The target is an EthD family reductase from Lichenibacterium ramalinae, or possibly one domain of it. Its binding site is a largely hydrophobic patch where a helical stretch meets a loop and a strand, and the binder is a 63-residue minibinder that approaches with two helices. All structures and binding effects here are computed predictions, and none has been measured.

Target sequence: MRHTYPVPCLATDRRPVNAASSPRVVPIATRPAPNHAPTGATRSSASTTARQALVSRRARRGPALPHAPREPSMAANVTVLYPNTPGARFDMDYYLAHHMPMVMQRFGAHGMTGWRVVRFEGKPEQTPHGVMATLDFGSTEGIAAALAAEGGPVLADVPNFTDLRPTLMTGEVVGRV

Starting binder: QKLLSLYGIIEIFQEMMDIIIILARPNISPEEKKKAMKKFQKKYKEFKKKVEKLKKEKKKKKQ

Predicted starting complex, target first:
């Protein structure tokens, strides 16, 4: 048992209700390693367009527009910053393939609409954080609801990809393109 | 206000995460582990109470 943290909701039944509405399960099983792709001309295949859609790895296409954000609710964000600690473990493959999709699945019922992960490069004195995740929500109330209902399992998964201590911040979205 | 309440919720969640990281350390002693587990349970109760308070405010404000 992966250490149950005192939150026993680690294995909540998260059956994918209505999930798989399209079982395009191209699991991210193919590891996203830096591709030495230049080796195969097959890469420049016409399916690039389809791959582009699939490579958005996060739920396809993301949450298509025509939903939700018509009313100017206070769109909000949770930002998670992991320190740039040389030598520290951060399993980006697990984070992208397992953790963030699980977060999206769990928090989507509470207004999370998308996420983005950025990996920064540089020395700690210039680049004090190495990884940033941003989680978009339709409202600050959605953030609170998501954390209450699903925060435990999300917390319990953190040691599976890192020993770093993240910093969480939240705020309103006050500008966008 | 609402942002202030959410800040408090996020702050407790951050503290819970700090405890989870401590609990996951392979060298943690049994005594430290027991103490950290107790602290986590207290923080989790506090977290849930704050979230419930915010939910009640949301429901009352309902659009």
């Amino acid at each position: 048992m992966r250490h149950t943290y005192p939150v026993p909701c680690l294995a909540t039944d998260r059956r994918p209700v209505n999930a798989a509405s399209s079982p395009r399960v191209v699991p991210i099983a193919t590891r996203p390693a830096p591709n030495h792709a230049p080796t195969g001309a097959t890469r420049s295949s016409a399916s690039t367009t389809a791959r582009q859609a699939l490579v958005s790895r996060r739920a396809r296409r993301g949450p298509a527009l025509p939903h939700a954000p018509r009313e100017p609710s206070m769109a909000a964000n949770v930002t998670v910053l992991y320190p740039n600690t040389p030598g520290a473990r951060f399993d980006m493959d697990y984070y992208l393939a397992h953790h963030m999709p699980m977060v999206m699945q769990r928090f989507g019922a509470h207004g999370m609409t998308g996420w983005r992960v950025v990996r920064f490069e540089g020395k700690p004195e210039q680049t004090p954080h190495g990884v940033m995740a941003t989680l978009d929500f339709g409202s600050t109330e959605g953030i609170a609801a998501a954390l209450a209902a699903e925060g435990g399992p999300v917390l319990a998964d953190v040691p599976n990809f890192t020993d770093l201590r993240p910093t969480l911040m939240t705020g309103e979205v006050v500008g966008r393109v | 206000q609402k942002l202030l309440s959410l800040y408090g919720i996020i702050e407790i969640f951050q503290e819970m995460m700090d405890i989870i990281i401590i609990l996951a350390r392979p060298n943690i002693s049994p005594e430290e582990k027991k103490k950290a587990m107790k602290k986590f349970q207290k923080k989790y109760k506090e977290f849930k109470k704050k979230v419930e308070k915010l939910k009640k405010e949301k429901k009352k404000k309902k659009q």

Mutations always belong to the binder. Residues numbered 140 and above belong to the target, and its lower-numbered residues are identified as they appear.

At the start, the binder's first helix lays L6, I10, F13 and M17 across the patch, with F13 against L147, G151, L155 and L168. Q14 hydrogen-bonds to the backbone of P166 and L168, and D18 forms a salt bridge with R165. The second helix brings F47 and V51 against A148. Each trial is compared with the parent, the best design so far.

What do Y7F and I20V, both on the first helix, do together? The variant ranks level with the parent, which stays. F7 loses the tyrosine's contact with T170, while the smaller V20 touches L155 as well as P159. M17 trades L168 for V158, so gains and losses may simply cancel.

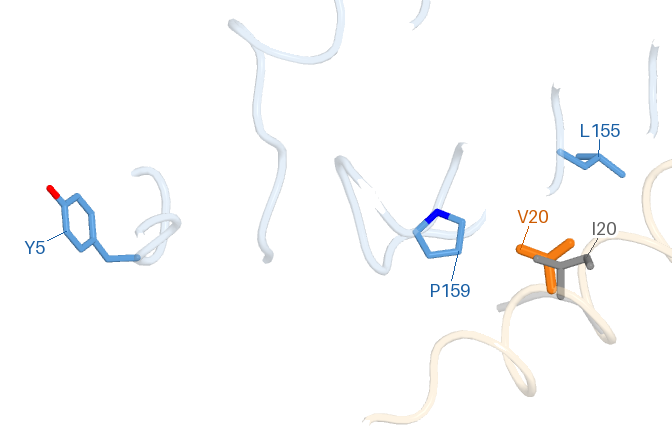
I20V beside target Y5, L155 and P159, with the old side chain gray, the new one orange and target residues blue. Here and below, any dashes link polar atoms that lie close in one sampled model; the text follows the consensus of the predictions, so the two can differ.

How does the binder take M17D, I20Q and L54I? It scores below the parent and cannot be placed reliably. M17 had rested against L155, P166 and L168, and I20 against P159, whereas L54 only grazed A144. Putting a charge and an amide on that greasy surface is the likely cost, though no new contacts are available to confirm it.

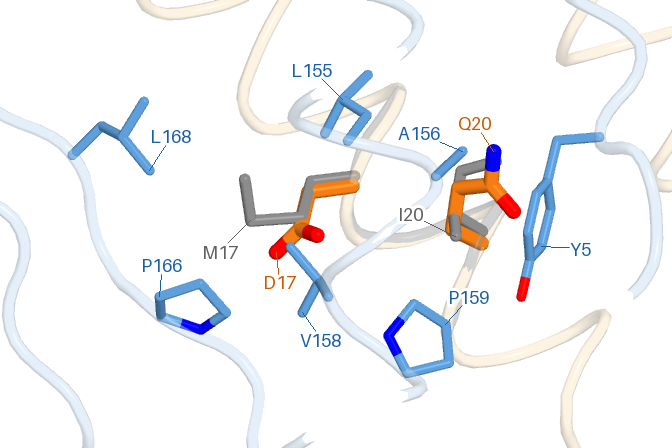
I20Q and M17D laid onto the parent's pose, near target L155, P159, P166 and L168.

What happens with Y7D and F40W? The ranking hardly moves. D7 gives up T170, and the pose shifts. On the second helix, W40 leaves target V7 to touch target P6, G152 and L155, and hydrogen-bonds to the P6 backbone. These extra contacts bring no net predicted gain.

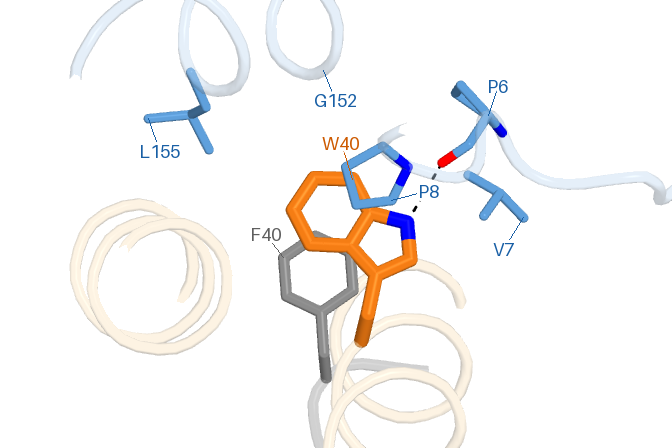
F40W with target P6, V7, G152 and L155.

Where do D18K, F40R and K55M leave the design? It scores about the same, but its pose is uncertain. D18K puts a positive charge where the salt bridge to R165 was, F40R replaces a ring that touched target V7, and K55 had no steady partner. Without a dependable pose, the tie says little about whether these changes are tolerated.

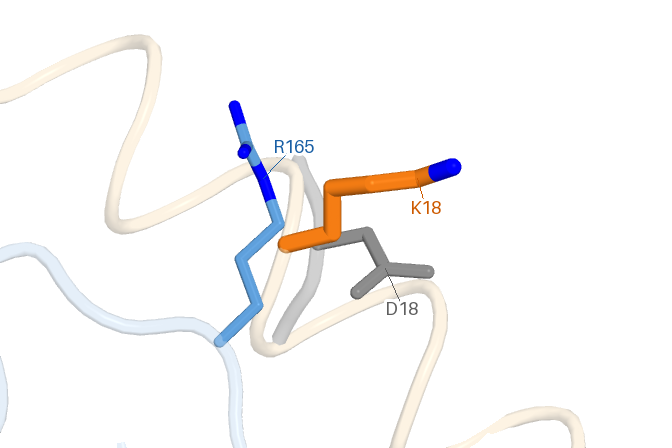
D18K and target R165.

Do F47Y and V51A, on the second helix, make a difference? The variant ties with the parent. Y47 exchanges the old ring's packing against L147 and A148 for a hydrogen bond to the L147 backbone, while A51 still reaches A148. Several first-helix contacts rearrange, suggesting an even trade.

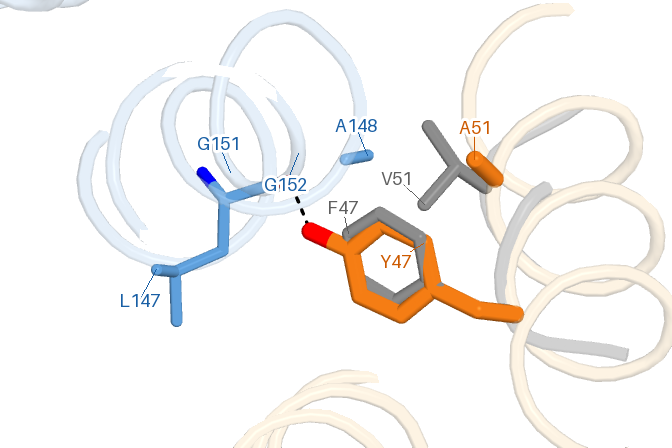
F47Y and V51A near target L147, A148, G151 and G152, with the old binder laid onto the new pose.

What comes of L3F, Q14I and I20T? Again the rank is essentially unchanged. In a shifted pose, F3 extends beyond E172 to T140 and G171, and T20 touches L155 instead of P159. Isoleucine has no polar side chain, so I14 loses both backbone hydrogen bonds and merely brushes R165. Packing elsewhere may compensate.

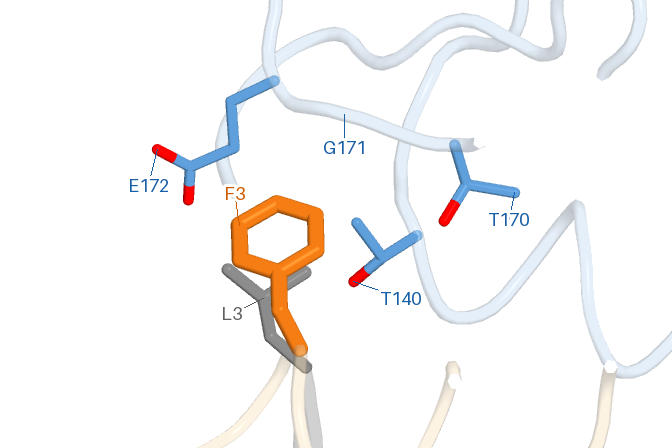
L3F with target T140, T170, G171 and E172.

How do F13E and L23V fare? They score on a par with the parent. E13 keeps only L155 from the ring's hydrophobic pocket, and Q14 loses its bond to P166. The binder shifts, bringing the previously free position 23 to P159 and I9 to A144 and L147. That resettling may offset an otherwise unpromising charge.

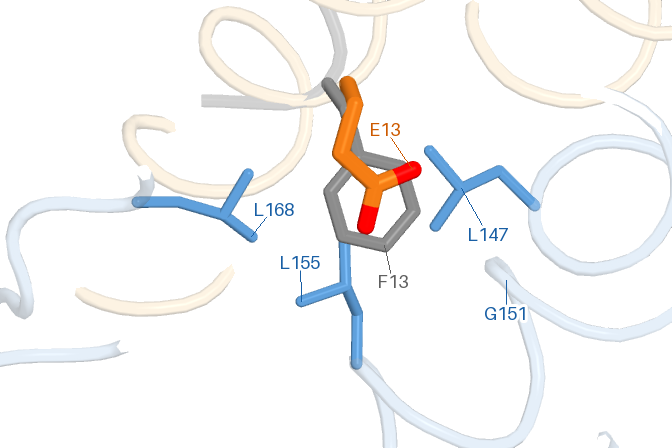
F13E among target L147, G151, L155 and L168.

What about I20V with L23I and M37E? The modelled interface improves greatly, and this variant becomes the parent. V20 spans L155 and P159. I23 and E37 have no steady partners, and M37 had only skimmed target P6. The pose shifts so that M17 meets V158, F40 meets G152 and Y44 hydrogen-bonds to the L147 backbone, while I10 and M17 leave L168.

Better seating of the second helix may explain the gain. I20V brought no improvement alongside Y7F, so the credit belongs to the combination.

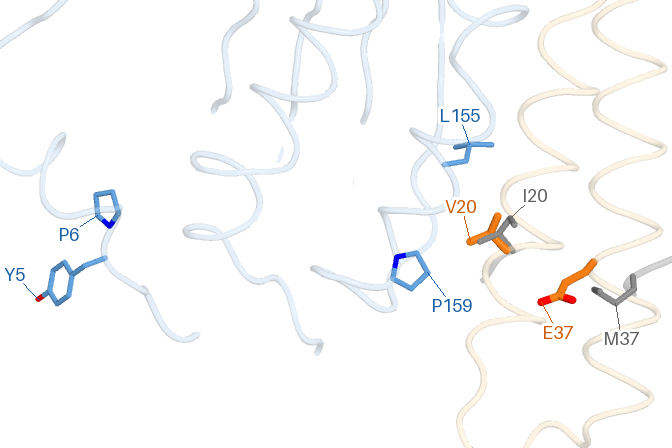
I20V and M37E with target Y5, P6, L155 and P159.

How does this parent respond to Q14F and F40N? The variant ranks far lower, and its placement is unreliable. Phenylalanine cannot make Q14's hydrogen bonds to P166 and L168, and asparagine removes the ring lying against G152. Either could matter. Losing those bonds was tolerated in the earlier Q14I variant, so the added bulk or the paired change may be responsible.

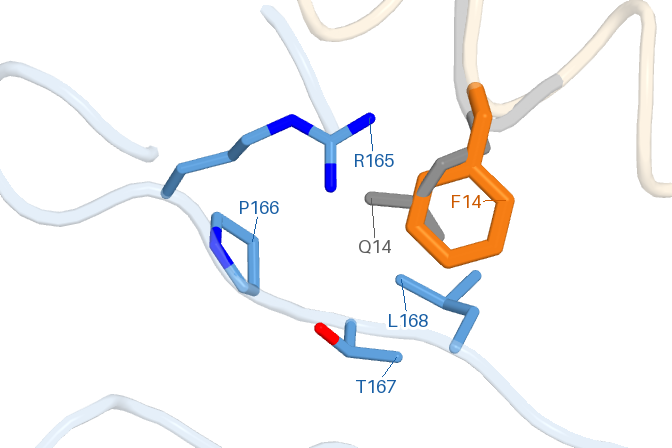
Q14F laid onto the parent's pose, beside target R165, P166, T167 and L168.

What is the effect of I21L and K55L? The design scores above the parent and replaces it, carrying both mutations forward. L21 lies against R165 as isoleucine did, and L55 reaches E141, where lysine had no steady contact. I9 gains A144 and I10 regains L168, although the Q14 contact with T167 and the Y44 bond to L147 go. Leucine suits helices and can lean on the carbon stems of charged side chains, which may help at either position.

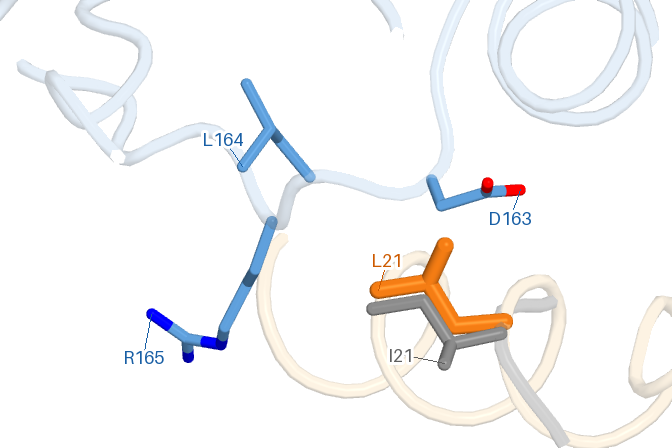
I21L near target D163, L164 and R165, with the old binder laid onto the new pose.

What follows from L3F and A24L? The modelled interface deteriorates sharply. F3 loses the leucine's contact with G171, L24 touches P159 just as alanine did, and Q14 moves from R165 toward T167 and L168. Crowding at position 24 is plausible, since L3F was tolerated in an earlier combination, but the contacts do not explain so large a drop.

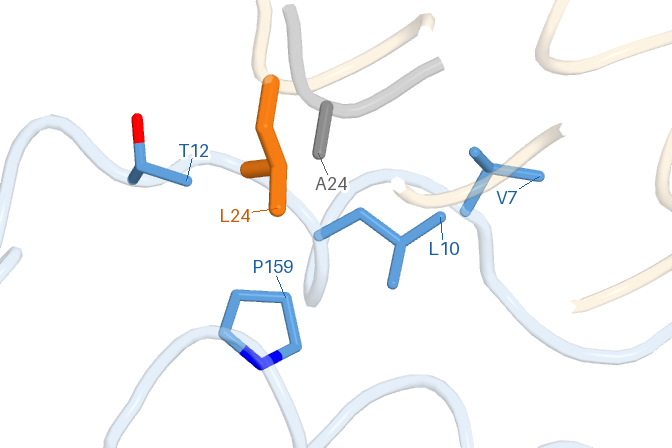
A24L with target V7, L10, T12 and P159.

How do M17L, F40Y and K58Q compare? They rank lower. L17 keeps L155, V158 and P166, and Q58 still touches E141, though without lysine's complementary charge. Y40 only brushes G152 and L155, while Y44 loses its packing against A148 and its bond to G151. A loosened second helix may be the cost.

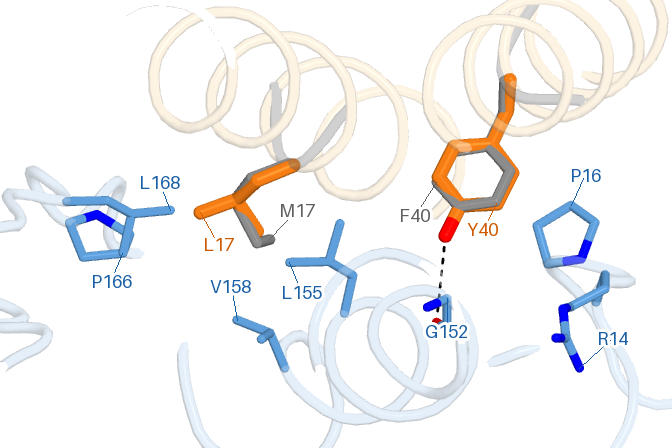
M17L and F40Y near target G152, L155, V158 and P166, with the old binder laid onto the new pose.

What do L3R and F13Y bring? The score is much the same, and the parent stays. R3 loses G171. Y13 retains all the phenylalanine's partners and adds a hydrogen bond to the G151 backbone. The pocket appears to accept a hydroxyl, although any benefit could be masked by L3R.

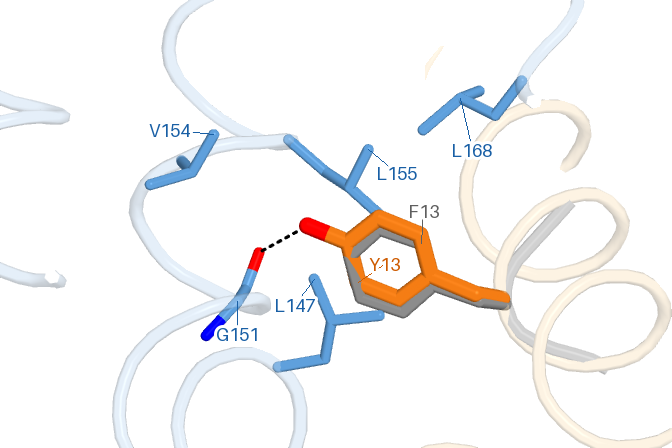
F13Y among target L147, G151, V154, L155 and L168.

How does the interface handle K2R, I10Y and V20E? It deteriorates in the model. R2 fails to keep the lysine's salt bridge with E141. Y10 trades L168 for I143 and L147, while L6 and I9 lose A144, perhaps displaced by the larger ring. E20 swaps P159 for A156 and puts a charge beside L155. Any of these could contribute.

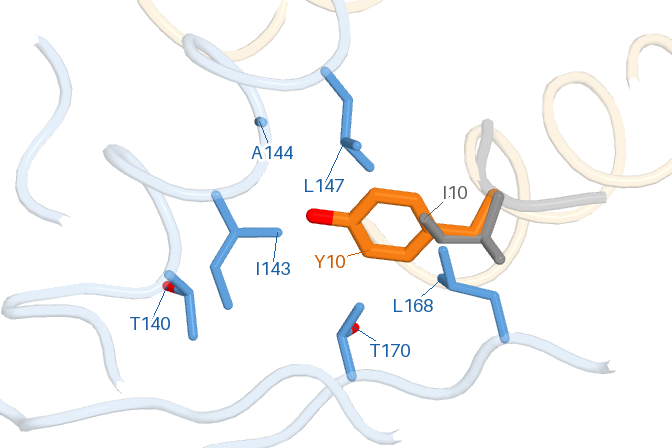
I10Y with target I143, A144, L147, L168 and T170.

What happens when L21F joins Y44W? The variant scores below the parent. F21 spreads beyond R165 to V158, P159, D163 and L164, while Q14 loses R165. Y44 had hydrogen-bonded to the backbone of A148, G151 and G152, but W44 keeps only the A148 bond and lies against G152 and P153. The lost polar fit may outweigh the broader packing.

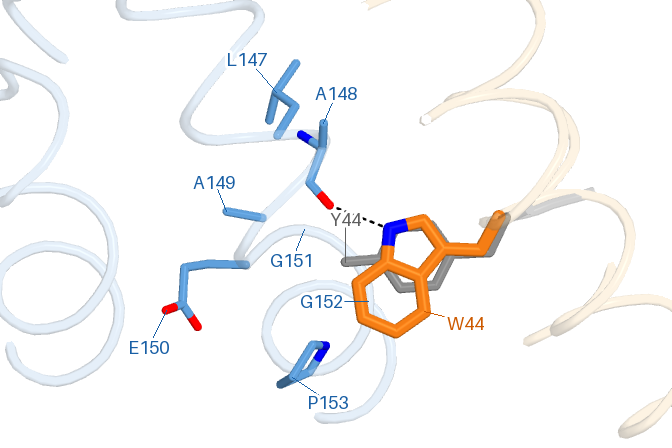
Y44W beside target A148, G151, G152 and P153.

Where do L3H and V20L land? They rank lower than the parent. H3 loses G171, and L20 keeps L155 but exchanges P159 for A156. Because losing G171 was tolerated in the L3R variant, a poorer fit at position 20 is the likelier explanation.

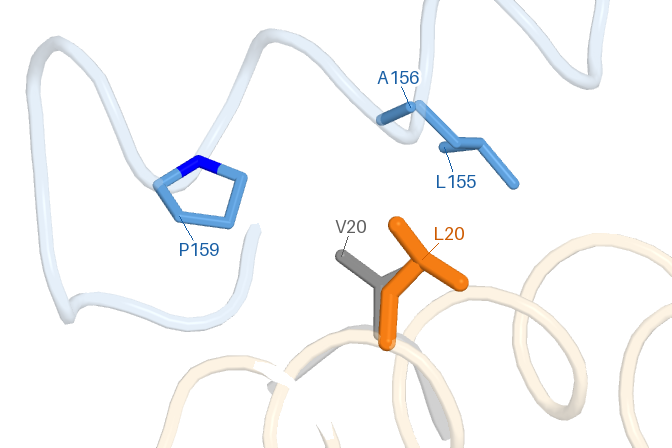
V20L with target L155, A156 and P159.

What results from F13H, V20I and E37Y? This combination scores below the parent. The smaller, more polar H13 holds L147 and L155 but loses G151 and L168. I20 adds A156, Y37 loses the contact that E37 makes with target P6 in this parent, and Q14 leaves R165. An underfilled pocket may contribute, though the F13E variant tied on the starting design.

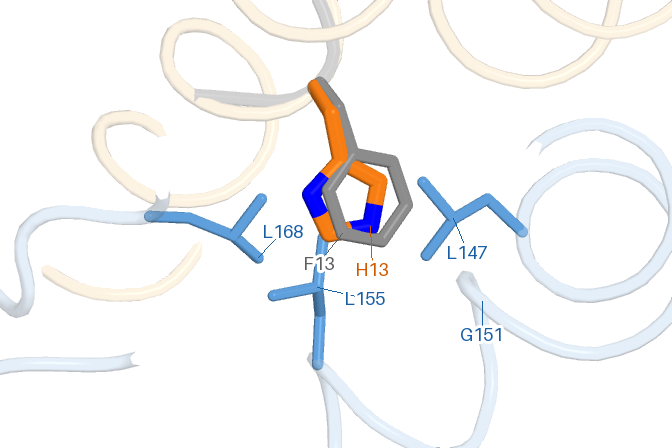
F13H among target L147, G151, L155 and L168.

The best design overall carries I20V, I21L, L23I, M37E and K55L. It ranks far higher than the start, and its interface is predicted with confidence.

Final binder: QKLLSLYGIIEIFQEMMDIVLIIARPNISPEEKKKAEKKFQKKYKEFKKKVEKLLKEKKKKKQ

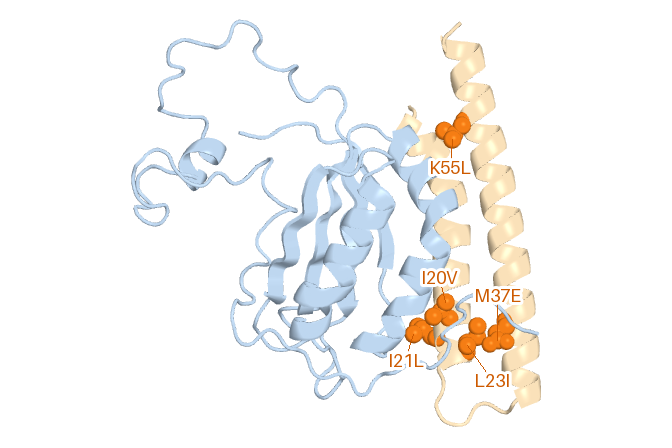
The final complex, with the target pale blue, the binder pale orange and side chains that differ from the start as orange spheres.

For this target, the predictions favor a hydrophobic stripe on the binder's first helix. L6, I9 and I10 cover the surface around A144 and T170, phenylalanine or tyrosine at 13 sits between L147, L155 and L168, and M17 meets L155, V158 and P166. Compact V20 and A24 sit against P159, with L21 beside R165. Polar partners border the stripe: Q14 for the backbone of P166 and L168, D18 for R165 and K2 for E141.

On the second helix, the favored arrangement has F40 against G152, Y44 bonding to the backbone from A148 to G152, F47 and V51 over A148, and L55 and K58 beside E141.

Since every trial combines mutations, the cautions are tentative. The predictions lean against charge at 17 or 20, extra bulk at 10, 14 or 24, and tryptophan at 44. They favor close seating of both helices over enlarging side chains just to reach more of the target.